The target is acylphosphatase from Vagococcus acidifermentans, a small enzyme that hydrolyses acyl phosphates. The site is a mostly helical face, bordered by strand and loop residues, and the binder is a nanobody of 120 residues.

Target sequence: MPDFPETELIAKRLIFSGNVQGVGFRQQFSLIAKKVGVTGWVRNLPDGRVESLVQGTEEKIAFLISYMQQQKRLFIRDVAEEQRDVSSELSHFSILY

Starting nanobody: EVQLVESGGGLVQAGGSLRLSCAASGFTFSSKTMTWYRQAPGKEREWVAAILSSGDTFYADSVKGRFTISRDNSKNTVYLQMNSLKPEDTAVYYCNVPLRDSRGRLIFYWGQGTQVTVSS

Folding the sequences together gives this model.
């Protein structure tokens, strides 16, 4: 895996699988994303998964994922990551319903 | 082999201070985010503080203003200076690093923890 420069802004689509809906996932995700300065959004998918588009440095994104995986109430079976193009339109973090 | 070894815990009276250390080996320390977590009896493990390779720091609200995370890349060590300690800070404190494996997956490495006990 290529290492991104410490300050390089990247974007990733994240898909969280497991027992991840109805357990406060989106609220916790948004809280930590805002605290560390990750922008983008998070939403529930109809199939029971949680989807997010995150924009930030690799370190911040990895921290956010790590934080979520340590929450006992969130059984995260798998996290899929897909690189996406950075967008200047992603200026804040929101929960999409 | 990735190793994280915490030290510096102990028994301290409320209002006191402790400095925790986490010695790291088995990875390129200077380029990684280091994190402290804590777990009190009967509670979920709680994020405390993080320090990025840039030196940028982030804190849980419950410790902001009282705790300071720092790093010394020449010693592969991350520190947690804990001031104005309260009985609520009583917990086992864990050092953590998330690292990417060869397939790009995040694997989380934890130390054994160090006990902090704050008496009233």
């Amino acid at each position: 895996m290529p290492d991104f420069p410490e300050t390089e802004l990247i974007a990733k689509r994240l898909i969280f699988s497991g027992n991840v809906q109805g357990v406060g996932f989106r609220q916790q995700f948004s809280l930590i994303a805002k605290k560390v300065g990750v922008t983008g959004w998070v939403r529930n998918l109809p199939d029971g998964r949680v989807e997010s588009l995150v924009q930030g440095t690799e370190e911040k994104i990895a921290f956010l994922i790590s934080y979520m995986q340590q929450q006992k109430r969130l059984f995260i079976r798998d996290v899929a990551e897909e690189q996406r193009d950075v967008s200047s339109e992603l200026s804040h973090f929101s929960i999409l319903y | 082999e990735v190793q994280l070894v915490e030290s510096g815990g102990g028994l301290v009276q409320a209002g006191g201070s402790l400095r925790l250390s986490c010695a790291a080996s088995g990875f390129t320390f200077s380029s990684k985010t280091m994190t402290w977590y804590r777990q009190a009896p009967g509670k979920e493990r709680e994020w405390v503080a993080a320090i990025l390779s840039s030196g940028d720091t982030f804190y849980a609200d419950s410790v902001k203003g009282r705790f300071t995370i720092s790093r010394d890349n020449s010693k592969n060590t991350v520190y947690l200076q804990m001031n104005s300690l309260k009985p609520e800070d009583t917990a086992v404190y864990y050092c953590n690093v998330p690292l990417r494996d060869s397939r790009g997956r995040l694997i989380f490495y934890w130390g054994q923890g160090t006990q902090v006990t704050v008496s009233s």

Numbering runs sequentially along each chain and follows no antibody scheme. All structures and binding changes here are computational predictions, not experimental observations.

The core of the site is the target helix from Glu58 to Gln70, which is charged at its start (Glu58, Glu59, Lys60), largely nonpolar in the middle (Ala62, Phe63, Ile65) and polar toward its end (Ser66, Gln69, Gln70). Another helix adds Ile32, Lys35 and Val36, and the strands add Lys12 and Glu81. Each round mutates the reference, the best design so far, which at first is the starting nanobody.

Round 1 makes Leu52Arg in CDR2, where the leucine lies against target Glu59 and Lys60. The variant ranks far worse, and no reliable complex is predicted. Arginine could in principle pair with Glu59, but it probably gives up a snug nonpolar fit and brings positive charge close to Lys60.

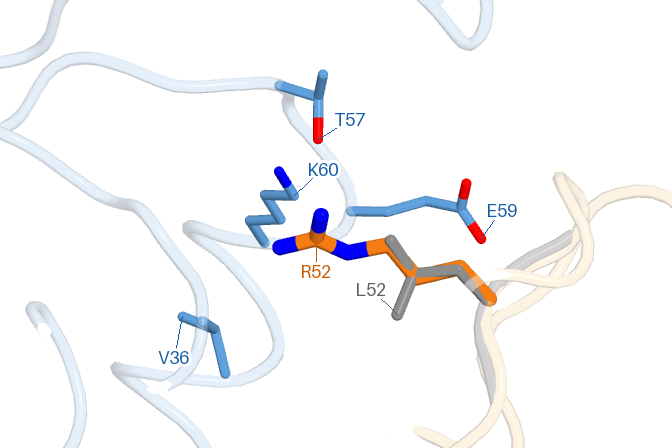
Leu52Arg overlaid on the reference pose near target Val36, Glu59 and Lys60, with the old side chain gray, the new one orange and target residues blue. These views use one predicted model apiece and draw its polar contacts as dashes; only those that persist from model to model count as bonds in the text.

Round 2 tries Pro98Glu in CDR3, replacing a proline that rests on target Ser66. Predicted affinity is essentially unchanged, so the reference stays. The glutamate forms a hydrogen bond to Ser66, which may only repay the lost packing and the cost of taking a carboxylate out of water.

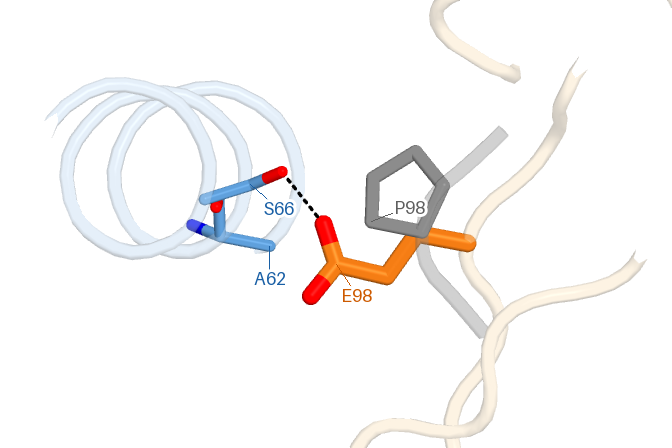
Pro98Glu beside target Ala62 and Ser66.

In round 3, Thr33Asp changes a CDR1 residue that makes both side-chain and backbone hydrogen bonds with target Glu59. The mutation is expected to hurt. Aspartate still touches Glu59 but makes neither bond, and binder Ser53 loses its backbone bond to the same glutamate. Repulsion between the two carboxylates is a likely cause.

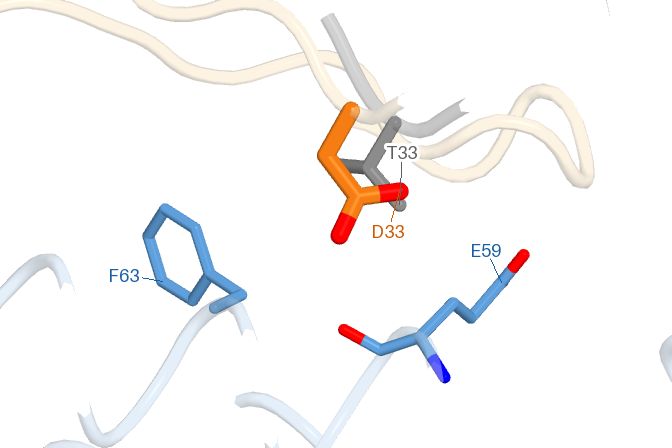
Thr33Asp with target Glu59 and Phe63.

Round 4 combines Thr33Tyr and Leu52Lys, replacing the threonine bonded to target Glu59 and the leucine against Glu59 and Lys60. Predicted affinity is much lower, and the nanobody has no dependable placement. A bulky ring at 33 or a positive charge at 52 could each be responsible.

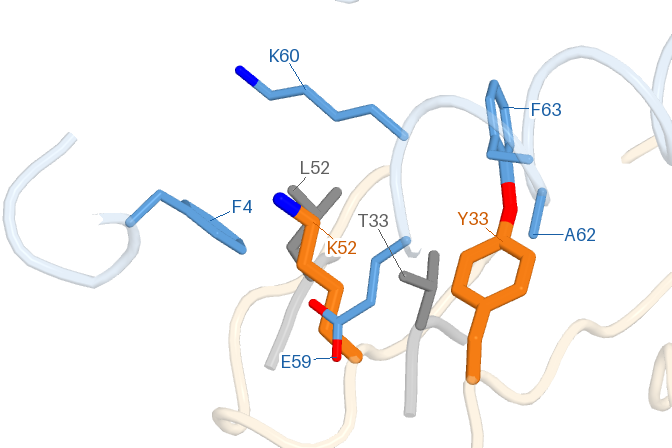
Thr33Tyr and Leu52Lys among target Glu59, Lys60, Ala62 and Phe63.

Round 5 pairs Ser53Thr in CDR2 with Arg100Leu in CDR3. The serine hydrogen-bonds to target Glu59, while the arginine forms salt bridges with Glu58 and Glu81, close to the like charge of Lys12. This pair ranks far worse, leaving the bound geometry uncertain. Leucine cannot make those salt bridges, a plausible cause, although the added methyl group at 53 may contribute.

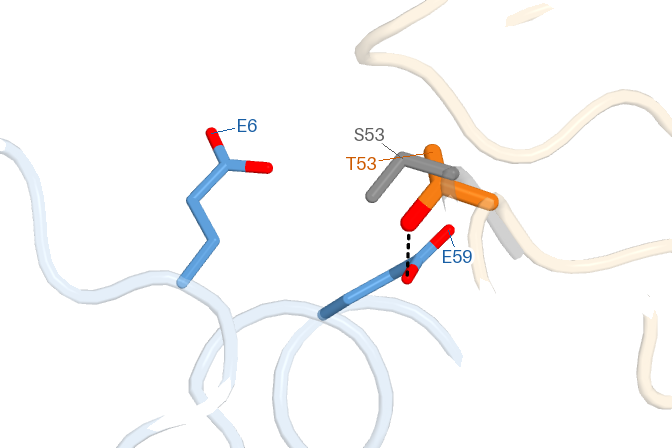
Ser53Thr near target Glu6 and Glu59.

Round 6 brings Leu52Asn, Ser54Tyr and Arg100His. The leucine contacts target Glu59 and Lys60, the CDR2 serine has no consistent partner, and the arginine bridges Glu58 and Glu81. Together the mutations are expected to hurt badly. No trustworthy complex emerges, perhaps because two established contacts are disturbed at once.

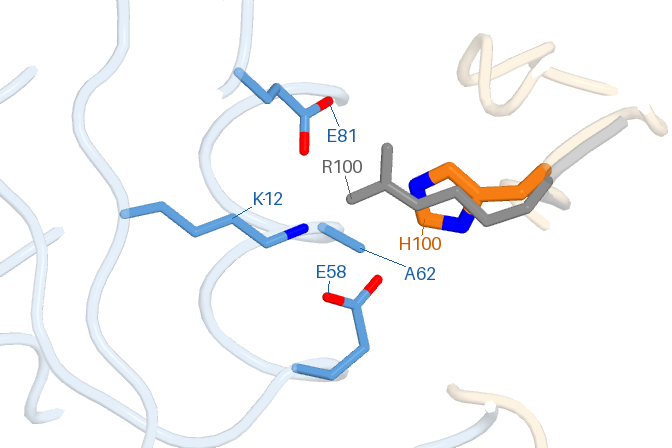
Arg100His overlaid on the reference pose, with target Lys12, Glu58 and Glu81.

Round 7 changes all three CDRs with Lys32Pro, Ser53Asn and Leu106Ile. The lysine only grazes target Glu59, the serine hydrogen-bonds to it, and the leucine sits on Ala62 and Ile65. The variant ranks better and becomes the reference. Pro32 has no steady contact, Asn53 keeps the backbone bond to Glu59, and Ile106 covers the same nonpolar patch. Elsewhere in the binder, Ser54 gains a backbone bond to Glu59 and Asp56 a salt bridge to Lys60, while Thr33 loses its bonds to Glu59. CDR2 may be settling more favorably against the helix, but no single mutation can take the credit.

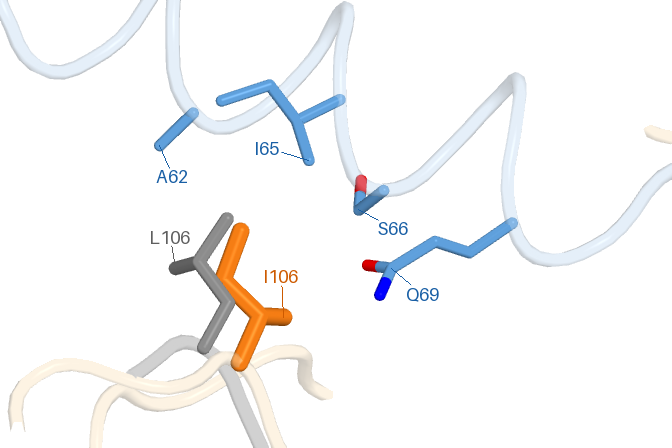
Leu106Ile with target Ala62, Ile65, Ser66 and Gln69.

Round 8 makes Asp56Ser in CDR2 and Phe108Asp in CDR3. The aspartate holds the salt bridge to target Lys60, and the phenylalanine lies across Ser66, Gln69 and Gln70. Predicted affinity is higher, and both mutations carry forward. Ser56 makes no lasting contact, but Asp108 hydrogen-bonds to Ser66 and Gln70, and binder Ile106 gains a backbone bond to Gln69. This polar end of the helix seems to suit a hydrogen-bonding partner more than an aromatic ring, though the two mutations are not tested separately.

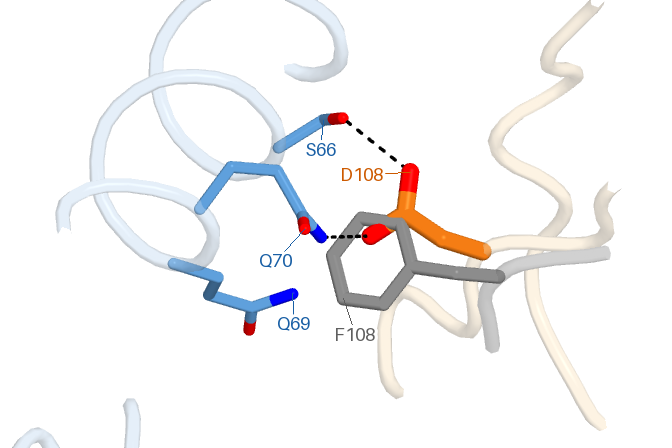
Phe108Asp facing target Ser66, Gln69 and Gln70.

Round 9 alters CDR2 with Ala50Thr, Leu52Tyr and Phe58Ala. On the target, the alanine touches Phe63, the leucine Glu59 and Lys60, and the phenylalanine Val36. The result ranks far worse, with no convincing docked arrangement. Crowding at 50 and 52 and a gap at 58 are all possible explanations.

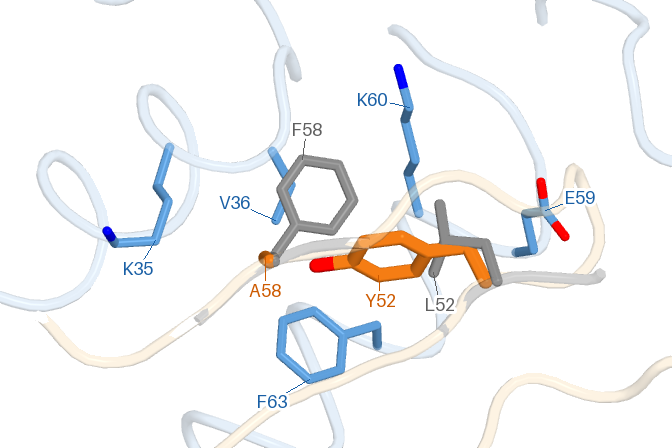
Leu52Tyr and Phe58Ala overlaid on the reference pose, near target Val36, Glu59, Lys60 and Phe63.

Round 10 tests Phe58His alone, at the ring that leans on target Val36. Predicted affinity is far lower, and the complex cannot be placed reliably. Histidine is also aromatic but smaller and more polar, which suggests that the valine needs a properly hydrophobic partner.

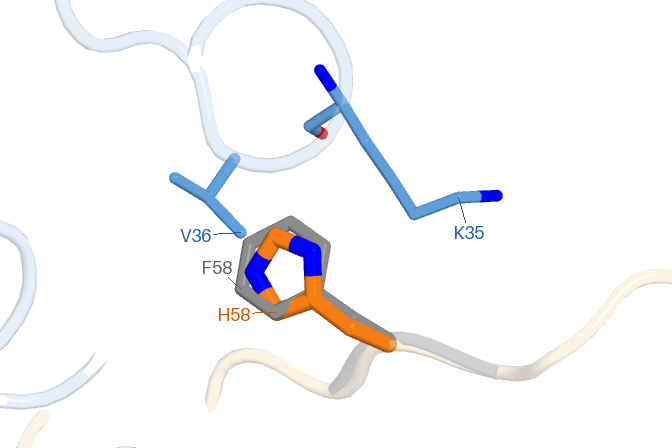
Phe58His overlaid on the reference pose beside target Lys35 and Val36.

In round 11, Ile106Ser replaces a CDR3 residue that covers target Ala62, Ile65 and Ser66 and makes a backbone bond to Gln69. It ranks far worse. Serine merely brushes Gln69, binder Arg100 loses its salt bridge to Glu58, and framework Glu44 comes away from target Lys72. The isoleucine probably both buries the nonpolar patch and steadies the surrounding loop.

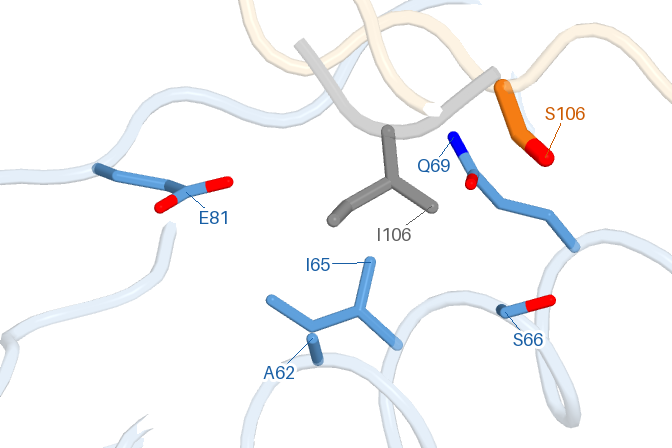
Ile106Ser with target Ala62, Ile65, Ser66 and Gln69.

Round 12 puts Pro98Tyr, Arg105Asn and Ile106Asn into CDR3. The proline rests on target Ser66, the arginine only just reaches Asp78, and the isoleucine covers the patch around Ala62 and Ile65. The set is expected to hurt severely, and no credible binding mode is found. A polar residue at 106 would fit the loss in round 11, but the other mutations may share the blame.

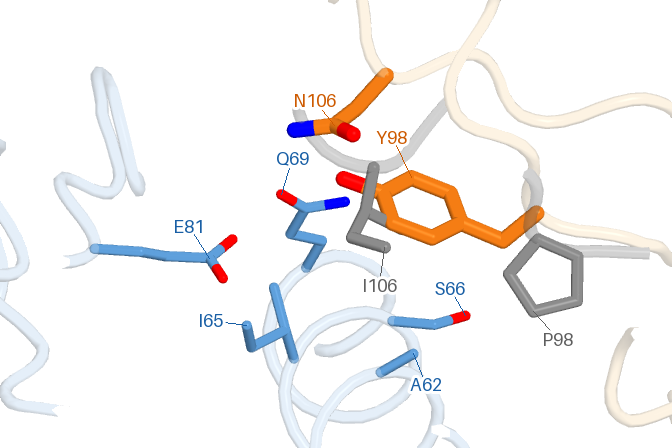
Ile106Asn and Pro98Tyr overlaid on the reference pose, with target Ala62, Ile65, Ser66 and Gln69.

Round 13 tries Thr33Lys, where the threonine now makes only glancing contact with target Glu59 and Phe63. The variant ranks far worse and yields no reliable structure of the complex. Charge complementarity with Glu59 is evidently not enough. Since aspartate also loses here, as does the variant containing tyrosine, the position may need a small, neutral side chain.

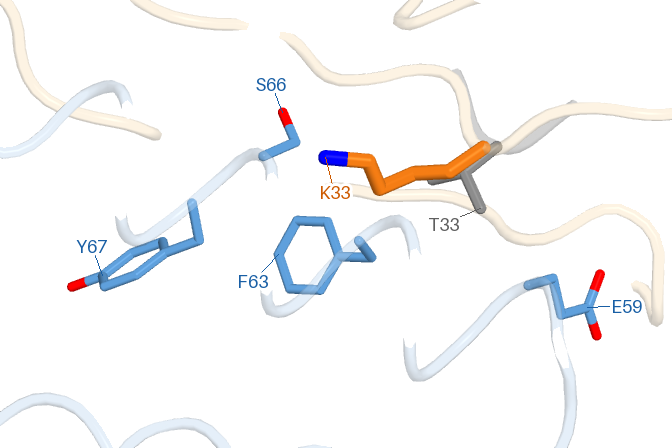
Thr33Lys overlaid on the reference pose near target Glu59, Phe63, Ser66 and Tyr67.

Round 14 makes Asp108Asn, at the residue hydrogen-bonded to target Ser66 and Gln70. The mutation is expected to help, and this variant is the new reference. Asparagine keeps both bonds and adds one to Gln69, against which binder Ile106 now also packs. The likely advantage is that an amide of nearly the same size can donate as well as accept hydrogen bonds, without burying a charge among neutral partners.

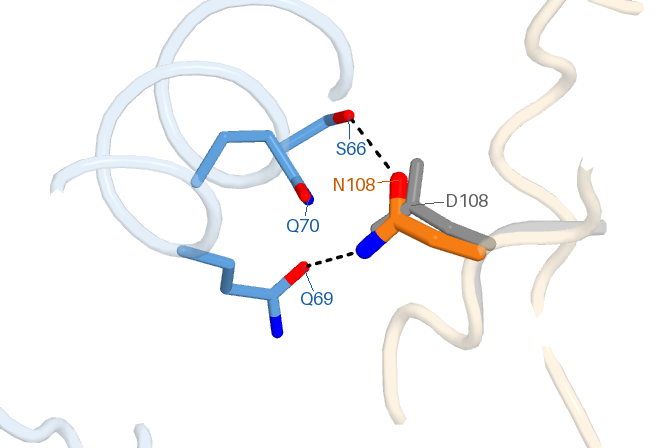
Asp108Asn among target Ser66, Gln69 and Gln70.

Round 15 introduces Asn96Phe at the base of CDR3, where the asparagine scarcely contacts target Ser66. Predicted affinity is much lower. The ring presses on Ser66 and Gln70, and binder Arg100 adds packing against Glu58. However, binder Asn53 loses its packing with target Glu6, Ser54 a hydrogen bond to Glu59, and Ile106 its contact with Ser66. The added bulk may shift the nanobody, buying local contact at the expense of the wider fit.

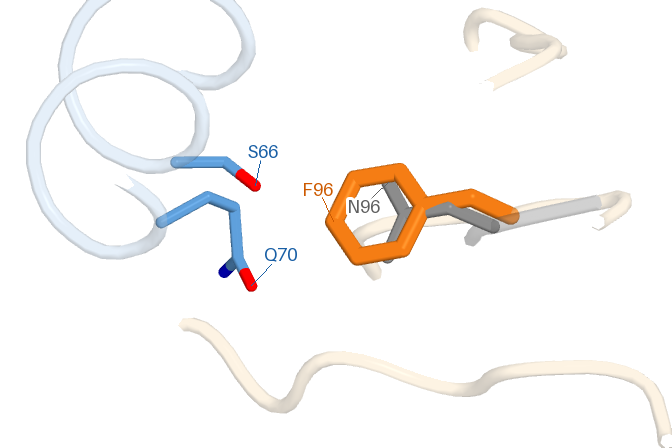
Asn96Phe next to target Ser66 and Gln70.

Round 16 tests Arg100Asn, at the arginine that bridges target Glu58 and Glu81 near Lys12. It ranks far worse. Asparagine hardly reaches Glu58, binder Ile106 loses its hold on Gln69, and framework Trp47 parts from target Ile32. The arginine's reach and charge apparently outweigh any repulsion from Lys12.

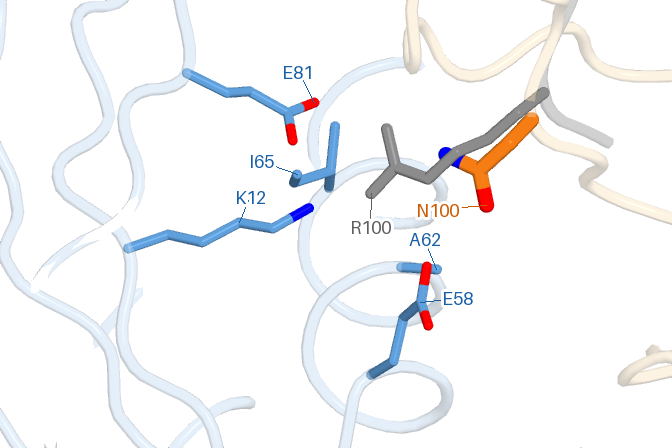
Arg100Asn with target Lys12, Glu58 and Glu81.

In round 17, Asn53Ser restores the starting residue. The asparagine packs against and hydrogen-bonds to target Glu6, and has a backbone bond to Glu59. The two designs rank about level, so the reference keeps Asn53. Serine makes both side-chain and backbone bonds to Glu59, and binder Thr33 regains its bonds to that glutamate while Ser54 loses one. These look like two comparably good ways of satisfying the same carboxylate.

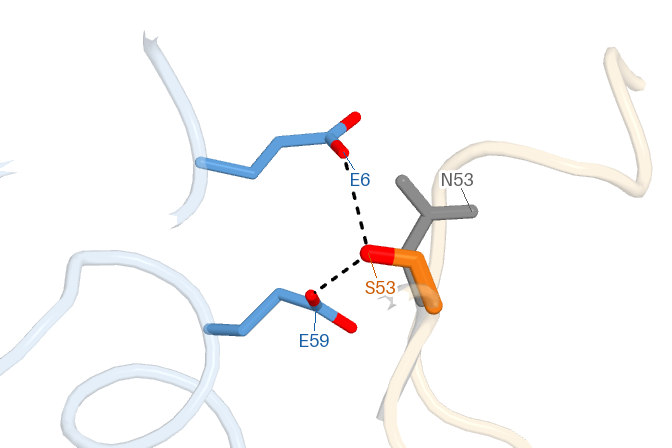
Asn53Ser near target Glu6 and Glu59.

Round 18 combines Asn96Tyr and Pro98Asn, at a residue that skims target Ser66 and one that rests on it. Predicted affinity is far lower. Tyr96 hydrogen-bonds to Ser66 and Asn98 packs against it, but binder Tyr59 and Ile106 lose backbone bonds to target Lys35 and Gln69, respectively, and Asn53 loses its packing with Glu6. The resemblance to round 15 points to the large ring at 96, although Pro98Asn is not ruled out.

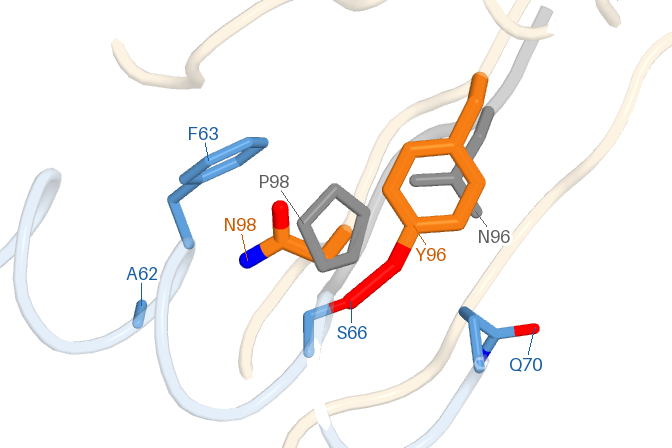
Pro98Asn and Asn96Tyr with target Ala62, Phe63, Ser66 and Gln70.

Round 19 makes Arg100Phe, again replacing the partner of target Glu58 and Glu81. The variant ranks worse. The ring spreads over target Lys12, Glu58, Ile61, Ala62 and Ile65, while binder Trp47 and Asn53 lose packing with Ile32 and Glu6, and Ser54 loses a hydrogen bond to Glu59. Broad packing may explain why the loss is milder than with asparagine, yet it does not appear to replace the salt bridges.

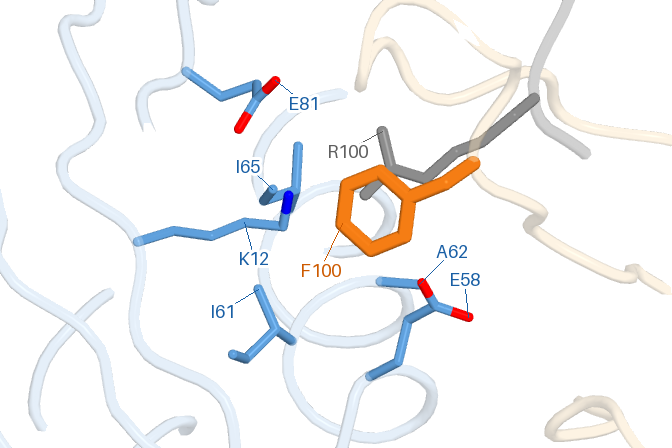
Arg100Phe among target Lys12, Glu58, Ile61, Ala62, Ile65 and Glu81.

The best design overall is the reference from round 14, which carries Lys32Pro, Ser53Asn, Asp56Ser, Leu106Ile and Phe108Asn. It ranks far better than the starting nanobody, and its interface is predicted with confidence.

Final nanobody: EVQLVESGGGLVQAGGSLRLSCAASGFTFSSPTMTWYRQAPGKEREWVAAILNSGSTFYADSVKGRFTISRDNSKNTVYLQMNSLKPEDTAVYYCNVPLRDSRGRIINYWGQGTQVTVSS

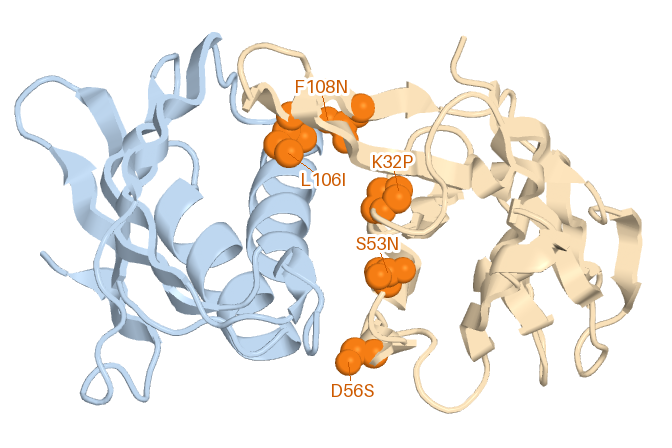
The whole final complex, with the target pale blue, the binder pale orange and the side chains that differ from the start as orange spheres.

The predictions favor a binder that follows the changing chemistry of the target's main helix. In CDR3, that means arginine at 100 to reach target Glu58 and Glu81, an aliphatic residue such as isoleucine at 106 over Ala62 and Ile65, and a compact, neutral amide at 108 for Ser66, Gln69 and Gln70.

In CDR2, they favor leucine at 52 against target Glu59 and Lys60, small polar residues at 53 and 54 to hydrogen-bond with Glu59, and phenylalanine at 58 on Val36. Serine and asparagine serve about equally at 53, as do proline and glutamate at 98 in CDR3. The framework also contributes in the model, although no round tests it: Trp47 lies on target Ile32, Lys35, Phe63 and Tyr67, Asp61 pairs with Lys35, and Tyr37 and Trp110 meet Gln70.

The predictions disfavor a charge at binder position 33, a long positive side chain at 52, polar replacements at 58 or 106, aromatic bulk at 96 and loss of the arginine at 100. Extra local contact is not expected to help when it unsettles the rest of the interface.